Designing a nanobody against Drosophila CG2811

A tryptophan on a helix is the landmark of this site on CG2811, a putative gamma-glutamylcyclotransferase from Drosophila melanogaster. Nearby lie a helical isoleucine and leucine, and loops bearing aspartates and tyrosines.

Target sequence: MAEKLRMAARVFVYGTLKRGEPNHHWLTKKENGQARFLGRGKTETKFPLVVGTRYNIPFLLARPGEGNHIEGEVYEVDETMLSKLDILEDYPDYYDREQQTILMEQNETIQCWLYLIRNFPDKMLAKELLISYHNTPERPYNEKSVRTVSARDDLSY

Starting nanobody: QLQLVESGGGLVQAGGSMRLSCAASRNLRSFIAGWHRQAPGKQRELVAKIFLGETTYADSVKGRFTISRDNTKNTVYLQMNSLKVEDTAVYYCAAIRLLTGELYWGQGTQVTVSS

In silico complex, binder last:
Amino acid sequence: MAEKLRMAARVFVYGTLKRGEPNHHWLTKKENGQARFLGRGKTETKFPLVVGTRYNIPFLLARPGEGNHIEGEVYEVDETMLSKLDILEDYPDYYDREQQTILMEQNETIQCWLYLIRNFPDKMLAKELLISYHNTPERPYNEKSVRTVSARDDLSY
Amino acid sequence: QLQLVESGGGLVQAGGSMRLSCAASRNLRSFIAGWHRQAPGKQRELVAKIFLGETTYADSVKGRFTISRDNTKNTVYLQMNSLKVEDTAVYYCAAIRLLTGELYWGQGTQVTVSS
Repeated sequence: MAEKLRMAARVFVYGTLKRGEPNHHWLTKKENGQARFLGRGKTETKFPLVVGTRYNIPFLLARPGEGNHIEGEVYEVDETMLSKLDILEDYPDYYDREQQTILMEQNETIQCWLYLIRNFPDKMLAKELLISYHNTPERPYNEKSVRTVSARDDLSY
Repeated sequence: QLQLVESGGGLVQAGGSMRLSCAASRNLRSFIAGWHRQAPGKQRELVAKIFLGETTYADSVKGRFTISRDNTKNTVYLQMNSLKVEDTAVYYCAAIRLLTGELYWGQGTQVTVSS
């Protein structure tokens, strides 16, 4: 059987892993496994998508039916890549994941894993509810997630 | 809540070796783990860091120090060889959650290198 039969899952990404966003390179690094771009789509179920905390991290909140149909990208990934995404999202200790229906631009629907946060302070729901996340100069993605520890030696933060 | 506890520090003669350990209260697979040090009167500086097998070292310790981790034991190690008096410092274990940038520190362990 070919390696195509070993693609383990489809994953919907809506944040920093999208093309043109700060962490997209995790999907393209050969040592992380295989990821094949399938297209753009949106969640069939509405969710609150917010940019939270002083680090400008996008969070998809597990409040289905609230917020918007979230725009993002779908990738088909092998087991190695899925394992790396679980590590990056600190699943299941920080983010959880679940299967959700994604409506693709060509009007087909597919089932994808998506990562979301189930335990969050209620004040996050008071933030602007987004349709699509983009890293912007006005709210720049927190550099600490991509910097070495040496670039920041601040115990008070 | 991540807790980090360093051990293995102490007194050692110049040219000697010492291994520091950092025990974490959970696995560190999703963290950039590292060691920093602070000598008297100086700012805390990065010594070494590790994430997914990729390592980085300060120029002053390259070739003499090795960082490693054992994810099954939730432990990060710093092997220090060819120690110099200028390596005398309090050594701190640190961990940063990759995608959020949350930063955690241990309490530190003293390393004293005598001539």

All structures and binding outcomes here are computed, and none has been measured. Numbering runs sequentially along each chain and follows no antibody scheme. Substitutions are always in the binder, and each mutant is made from the best design so far, called the parent sequence.

Binder F51 in CDR2 rests against target W26. In CDR3, G101 grazes the target and E102 has no lasting contact. Is F51E+G101Q+E102W an improvement or a regression?

Prediction: A large regression. The mutant cannot be placed reliably on the target. A charge against the tryptophan may be unfavorable, but the three effects cannot be separated.

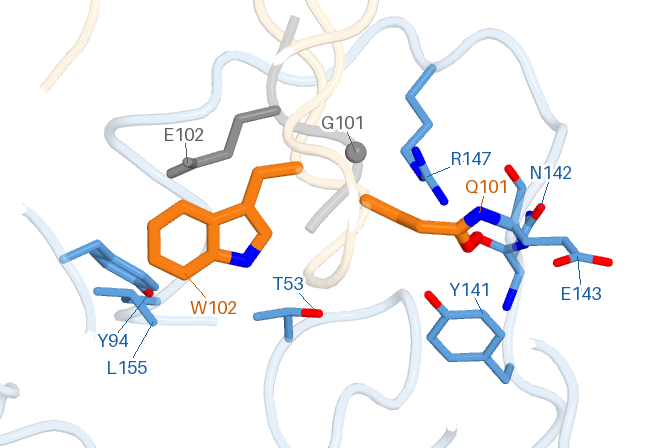
G101Q and E102W near target Y94, Y141 and N142, with old side chains gray, new ones orange and target residues blue. These views use one predicted model apiece and draw its polar contacts as dashes; the description keeps to bonds found in a majority of the models.

Binder L52 in CDR2 touches target W26 and I87, while L99 in CDR3 touches target E89. How does predicted affinity change with L52W+L99F?

Prediction: It rises, and this mutant becomes the parent sequence. In a shifted pose, W52 spans target W26, K84, I87 and L88. F99 nestles among target L17, N23, W26, L88 and E89, and its backbone hydrogen-bonds to target Y141. Together, the larger rings probably bury more nonpolar surface.

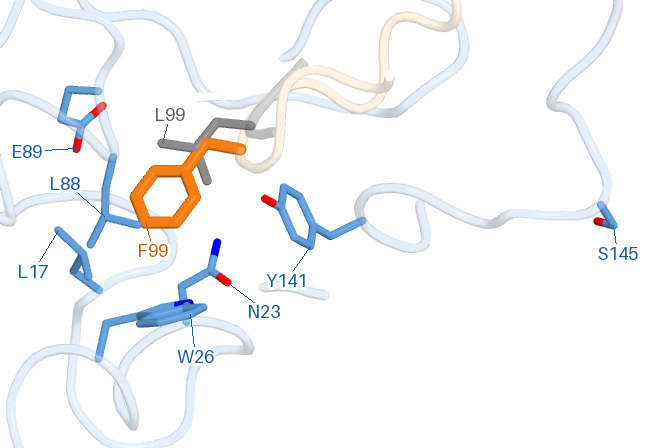
L99F among target L17, N23, W26, L88, E89 and Y141.

Binder F31 in CDR1 brushes target D90, W52 covers the helical patch, and T100 in CDR3 meets target I57 and Y94. True or false: does F31H+W52Y+T100G weaken binding?

Prediction: False; binding barely shifts, and the parent stays. H31 still brushes target D90, Y52 keeps only target W26, and G100 makes glancing contacts. The pose moves, bringing binder I32 and H36 onto the target loop around R147, which may offset the lost packing.

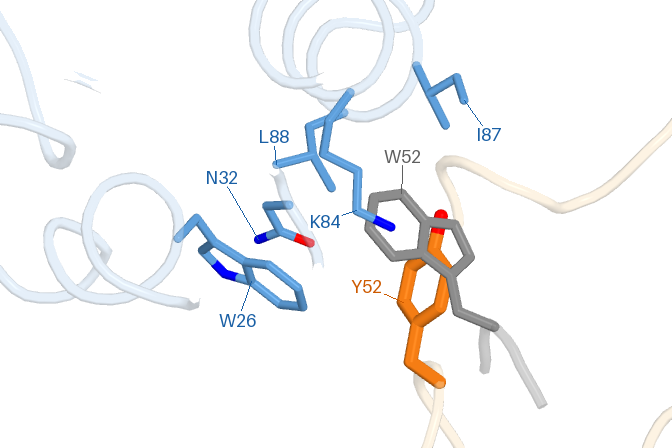
W52Y beside target W26, K84, I87 and L88.

Binder E54 in CDR2 has no steady partner, F99 fills the hollow by target L88, and L103 in CDR3 contacts target R147 and the A151 backbone. Is E54Q+F99N+L103D worse at binding than the parent sequence?

Prediction: Yes, far worse. Q54 remains free, N99 hydrogen-bonds to target E89, and D103 bonds to target S150 and R152. Binder W52 and L98 both leave target W26 as the pose shifts. The new polar bonds seem a poor exchange for nonpolar packing.

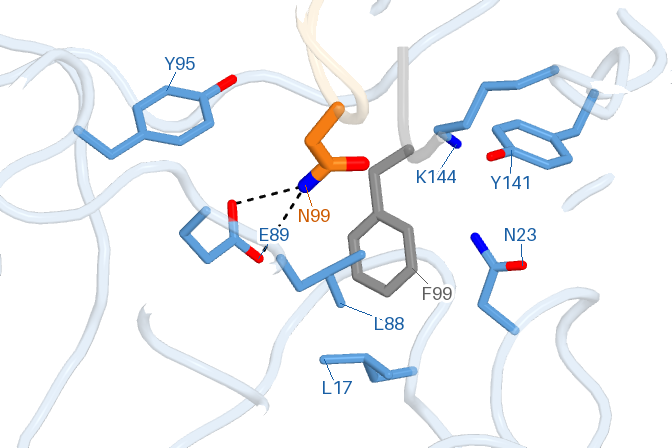
F99N among target L17, N23, L88 and E89.

Binder G101 has no side chain, but its backbone hydrogen-bonds to target R147. Is G101F an improvement or a regression?

Prediction: Neither; it performs on par and is not kept. F101 reaches target Y55, I57, Y141, N142 and Y157, but the binder moves and its F51 and W52 lose target W26. The gain on one patch may cancel the loss on the other.

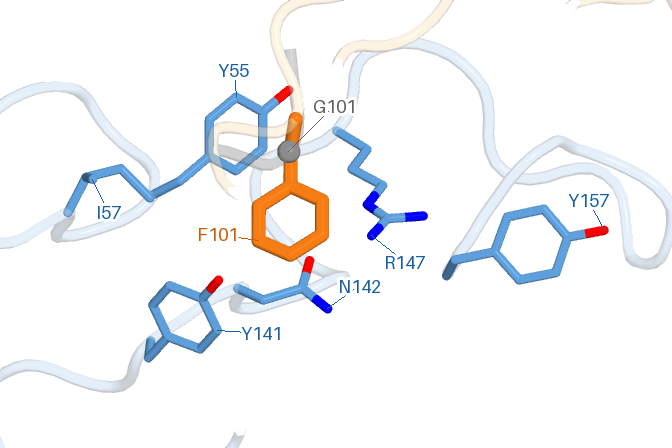
G101F near target Y55, I57, Y141, N142 and Y157.

Binder F51 leans on target W26. In CDR3, R97 forms a salt bridge with target D90 and lies against target Y94, while Y104 skims target S150 and A151. What happens to predicted affinity with F51Y+R97H+Y104L?

Prediction: It falls sharply. No dependable pose emerges. Histidine is shorter than arginine and mostly uncharged, so a lost salt bridge is plausible, though that substitution is not tested alone.

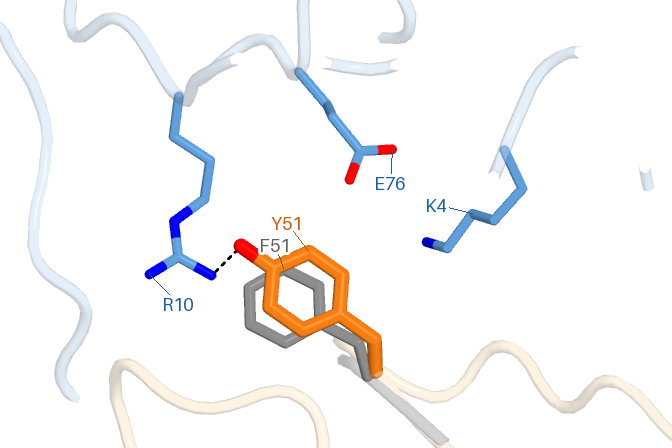
F51Y, with the old binder laid onto the new pose, near target K4, R10 and E76.

Binder S30 in CDR1 hydrogen-bonds to target D90 and the I87 backbone, W52 covers the helical patch, and R97 pairs with target D90. Is it true that S30R+W52V+R97K makes a weaker binder?

Prediction: True, much weaker. The complex has no trustworthy pose. Crowding at position 30, reduced packing at 52 and altered salt-bridge geometry at 97 are all possible causes.

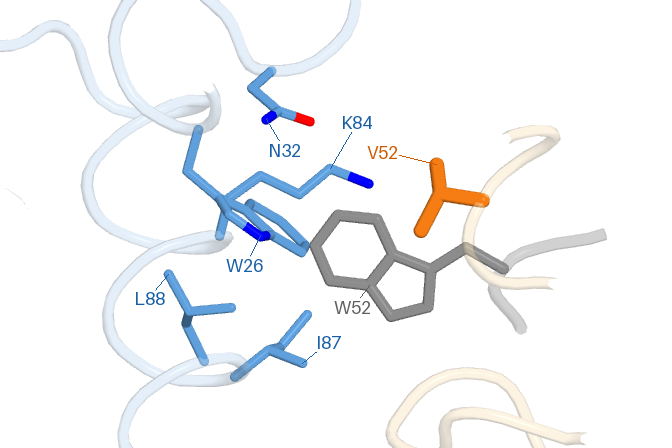
W52V near target W26, K84, I87 and L88.

Binder F51 and F99 both touch target W26, with F99 also against target L88, and Y104 only skims the surface. Does F51Y+F99Q+Y104M bind worse than the parent sequence?

Prediction: Yes, by a wide margin. In a changed pose, Q99 hydrogen-bonds to target E89 and Y95, Y51 scarcely reaches target W26, and M104 has no stable partner. Binder W52 also loses most of its packing. As with asparagine, a polar amide seems ill suited to position 99, although both come with other substitutions.

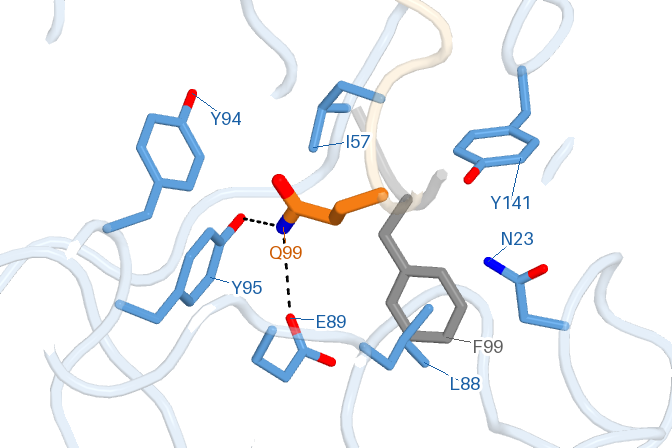
F99Q among target E89, Y94, Y95 and Y141.

Binder E102 hydrogen-bonds to target Y94 and sits near the like charge of target D154. Is E102D an improvement or a regression?

Prediction: A regression. D102 only grazes target Y55 and Y94, and binder F51 and W52 lose target W26. The shorter side chain probably cannot hold the hydrogen bond, and in this parent new contacts elsewhere do not appear to compensate.

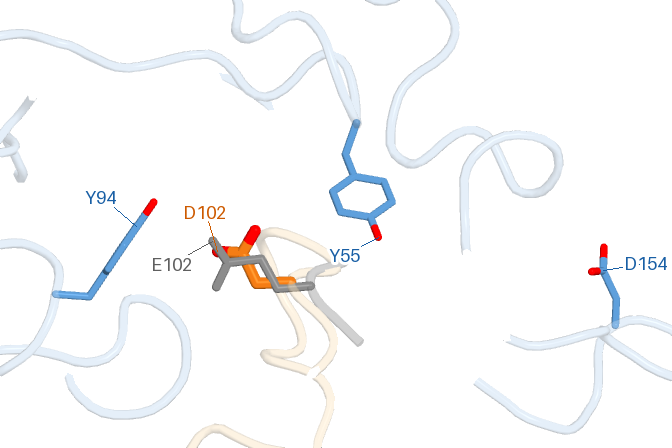
E102D near target Y55, Y94 and D154.

Binder W52 and F99 both lie against target W26 and L88, among other neighbors. How does predicted affinity respond to W52E+F99L?

Prediction: It falls. E52 forms a salt bridge with target K84, and L99 retains target N23, L88 and the bond to Y141, but neither reaches target W26. Giving up both rings may cost more packing than the rest of this parent can replace.

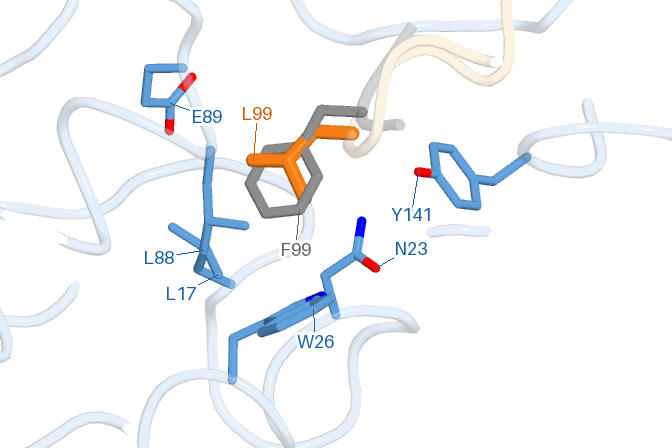
F99L among target N23, W26, L88 and Y141.

Binder F99 occupies the hollow by target L88, the G101 backbone bonds to target R147, and E102 bonds to target Y94. True or false: does F99L+G101F+E102D weaken binding?

Prediction: False; binding strengthens, and this mutant becomes the parent sequence. L99 keeps target L88 and Y141, F101 settles against target Y55, I57, Y141 and N142, and D102 makes only light contact. None of these substitutions gave a gain in its earlier setting. The pose shifts, so perhaps smaller neighbors let the loop seat the new ring more comfortably.

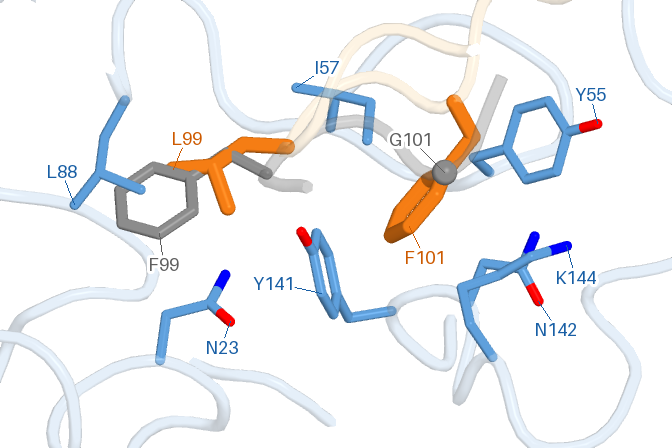
F99L and G101F near target Y55, I57, L88, Y141 and N142.

Binder R29 in CDR1 touches target I87 and bonds to the target Y91 backbone. W52 now rests on target K84 and I87, and L98 in CDR3 on target L88. Is R29L+W52E+L98V worse at binding than the parent sequence?

Prediction: No, it is better, and all three substitutions carry forward. E52 forms a salt bridge with target K84, V98 keeps target L88, and L29 just brushes target I87. The binder's tryptophan had already lost some packing, so trading it for a charge pair may now pay, though no single substitution can be credited.

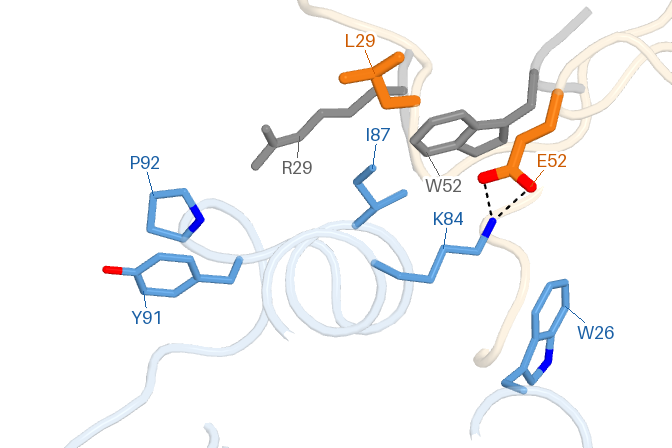
W52E and R29L near target K84, I87 and Y91.

Binder S30 hydrogen-bonds to target D90 and the I87 backbone, while A33, also in CDR1, has no regular contact. Is S30A+A33V an improvement or a regression?

Prediction: A regression. A30 still touches target D90 but makes neither hydrogen bond, and V33 finds no partner. The shifted binder also loses packing on target W26 and L88. The missing hydroxyl is the likeliest cause, although valine could affect the loop's shape.

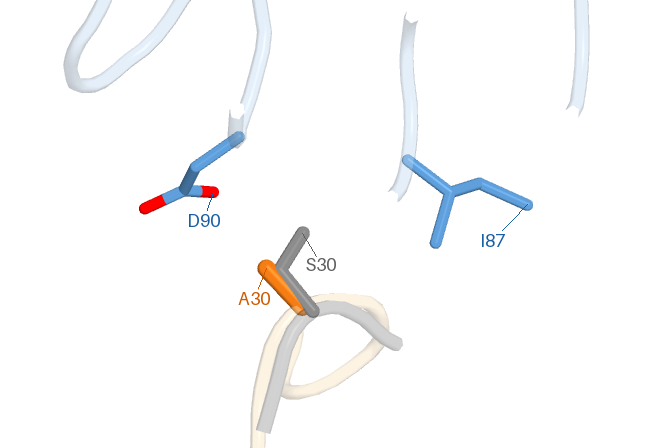
S30A beside target I87 and D90.

Binder E52 pairs with target K84, F101 lies on the patch around target Y55 and I57, and D102 grazes target Y94. What does E52L+F101K+D102E do to predicted affinity?

Prediction: It holds steady, and the parent stays. L52 rests on target K84 and I87, K101 contacts target Y55, Y141 and N142, and E102 regains the bond to target Y94. Lysine's long hydrocarbon stem may partly replace the ring, with the other gains and losses balancing.

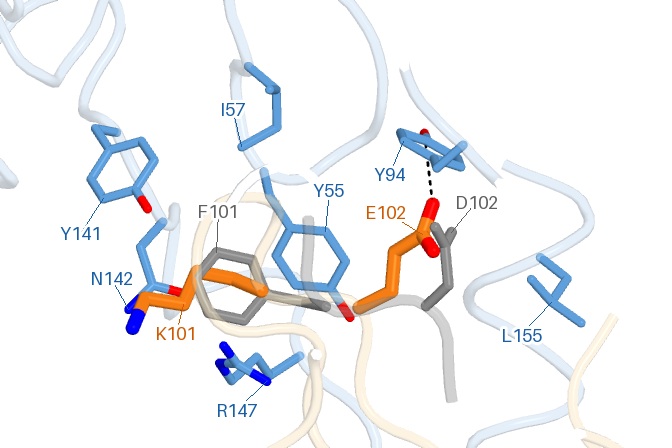
F101K and D102E near target Y55, Y94, Y141 and N142.

Binder R26 in CDR1 forms salt bridges with target D90 and D93, A94 at the base of CDR3 has no steady contact, and F101 touches target I57 and its neighbors. Is it true that R26A+A94M+F101Y makes a weaker binder?

Prediction: True, far weaker. Neither A26 nor M94 holds the target, and in the altered pose Y101 hydrogen-bonds to target N142 but leaves I57. Losing the arginine's salt bridges probably matters, though the other substitutions may contribute.

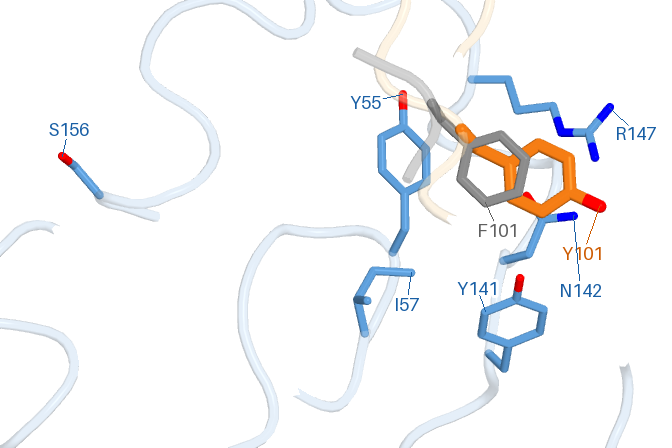
F101Y near target Y55, I57, Y141, N142 and R147.

Binder I96 in CDR3 has no persistent target contact in the parent sequence. Is I96E worse at binding?

Prediction: No, it is better, and it is kept. E96 has no persistent contact either, but binder Y104 gains packing on target A151, and framework W105 on target V149. An indirect effect on the loop is possible; the contacts at position 96 do not explain the gain.

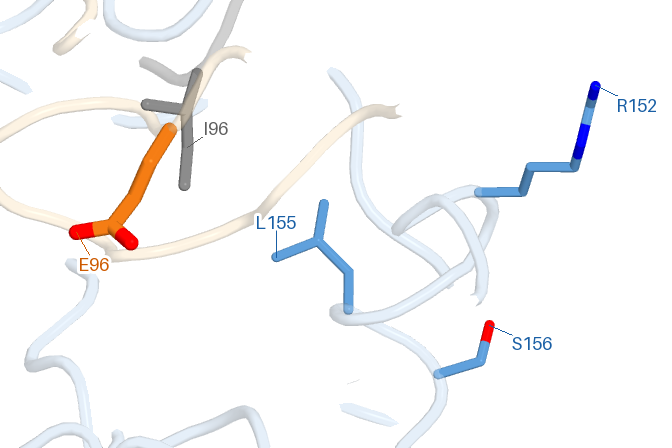
I96E with target R152, L155 and S156.

That mutant is the best overall, with a confidently modelled interface and far better predicted binding than the start. Its net substitutions are R29L+L52E+I96E+L98V+G101F+E102D.

Final sequence: QLQLVESGGGLVQAGGSMRLSCAASRNLLSFIAGWHRQAPGKQRELVAKIFEGETTYADSVKGRFTISRDNTKNTVYLQMNSLKVEDTAVYYCAAERVLTFDLYWGQGTQVTVSS

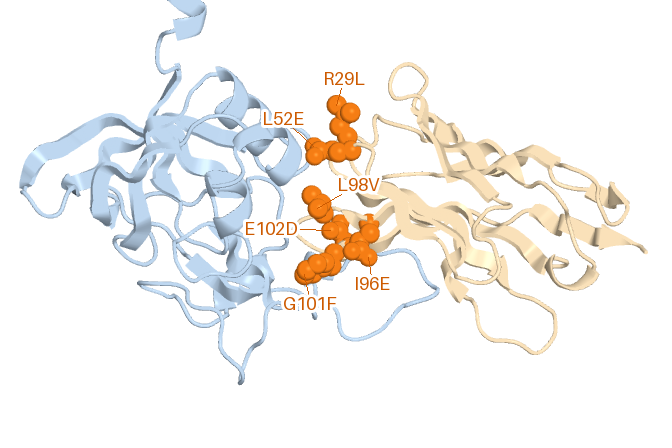
The final complex, with the target pale blue, the binder pale orange and side chains that differ from the start as orange spheres.

The predictions favor a binder that surrounds target D90 with arginines at 26 and 97 and a small hydrogen-bonding serine at 30. They also favor nonpolar packing alongside: binder F51 on target W26, V98 and L99 on target L88, and F101 on target Y55, I57 and Y141. That last ring comes with a gain when introduced with L99 and D102, but not alone. Binder position 52 accepts either hydrophobic packing or a glutamate facing target K84, depending on the rest of the sequence. Glutamate is preferred to isoleucine at 96, while binder L103, Y104 and W105 hold the target loop from V146 to A151.

The predictions argue against polar amides at 99, replacing F51, and disturbing the binder residues around target D90, although each warning rests on mutants with several substitutions. They also favor judging substitutions in combination, since one that costs predicted affinity alone, such as E102D, can belong to a better design.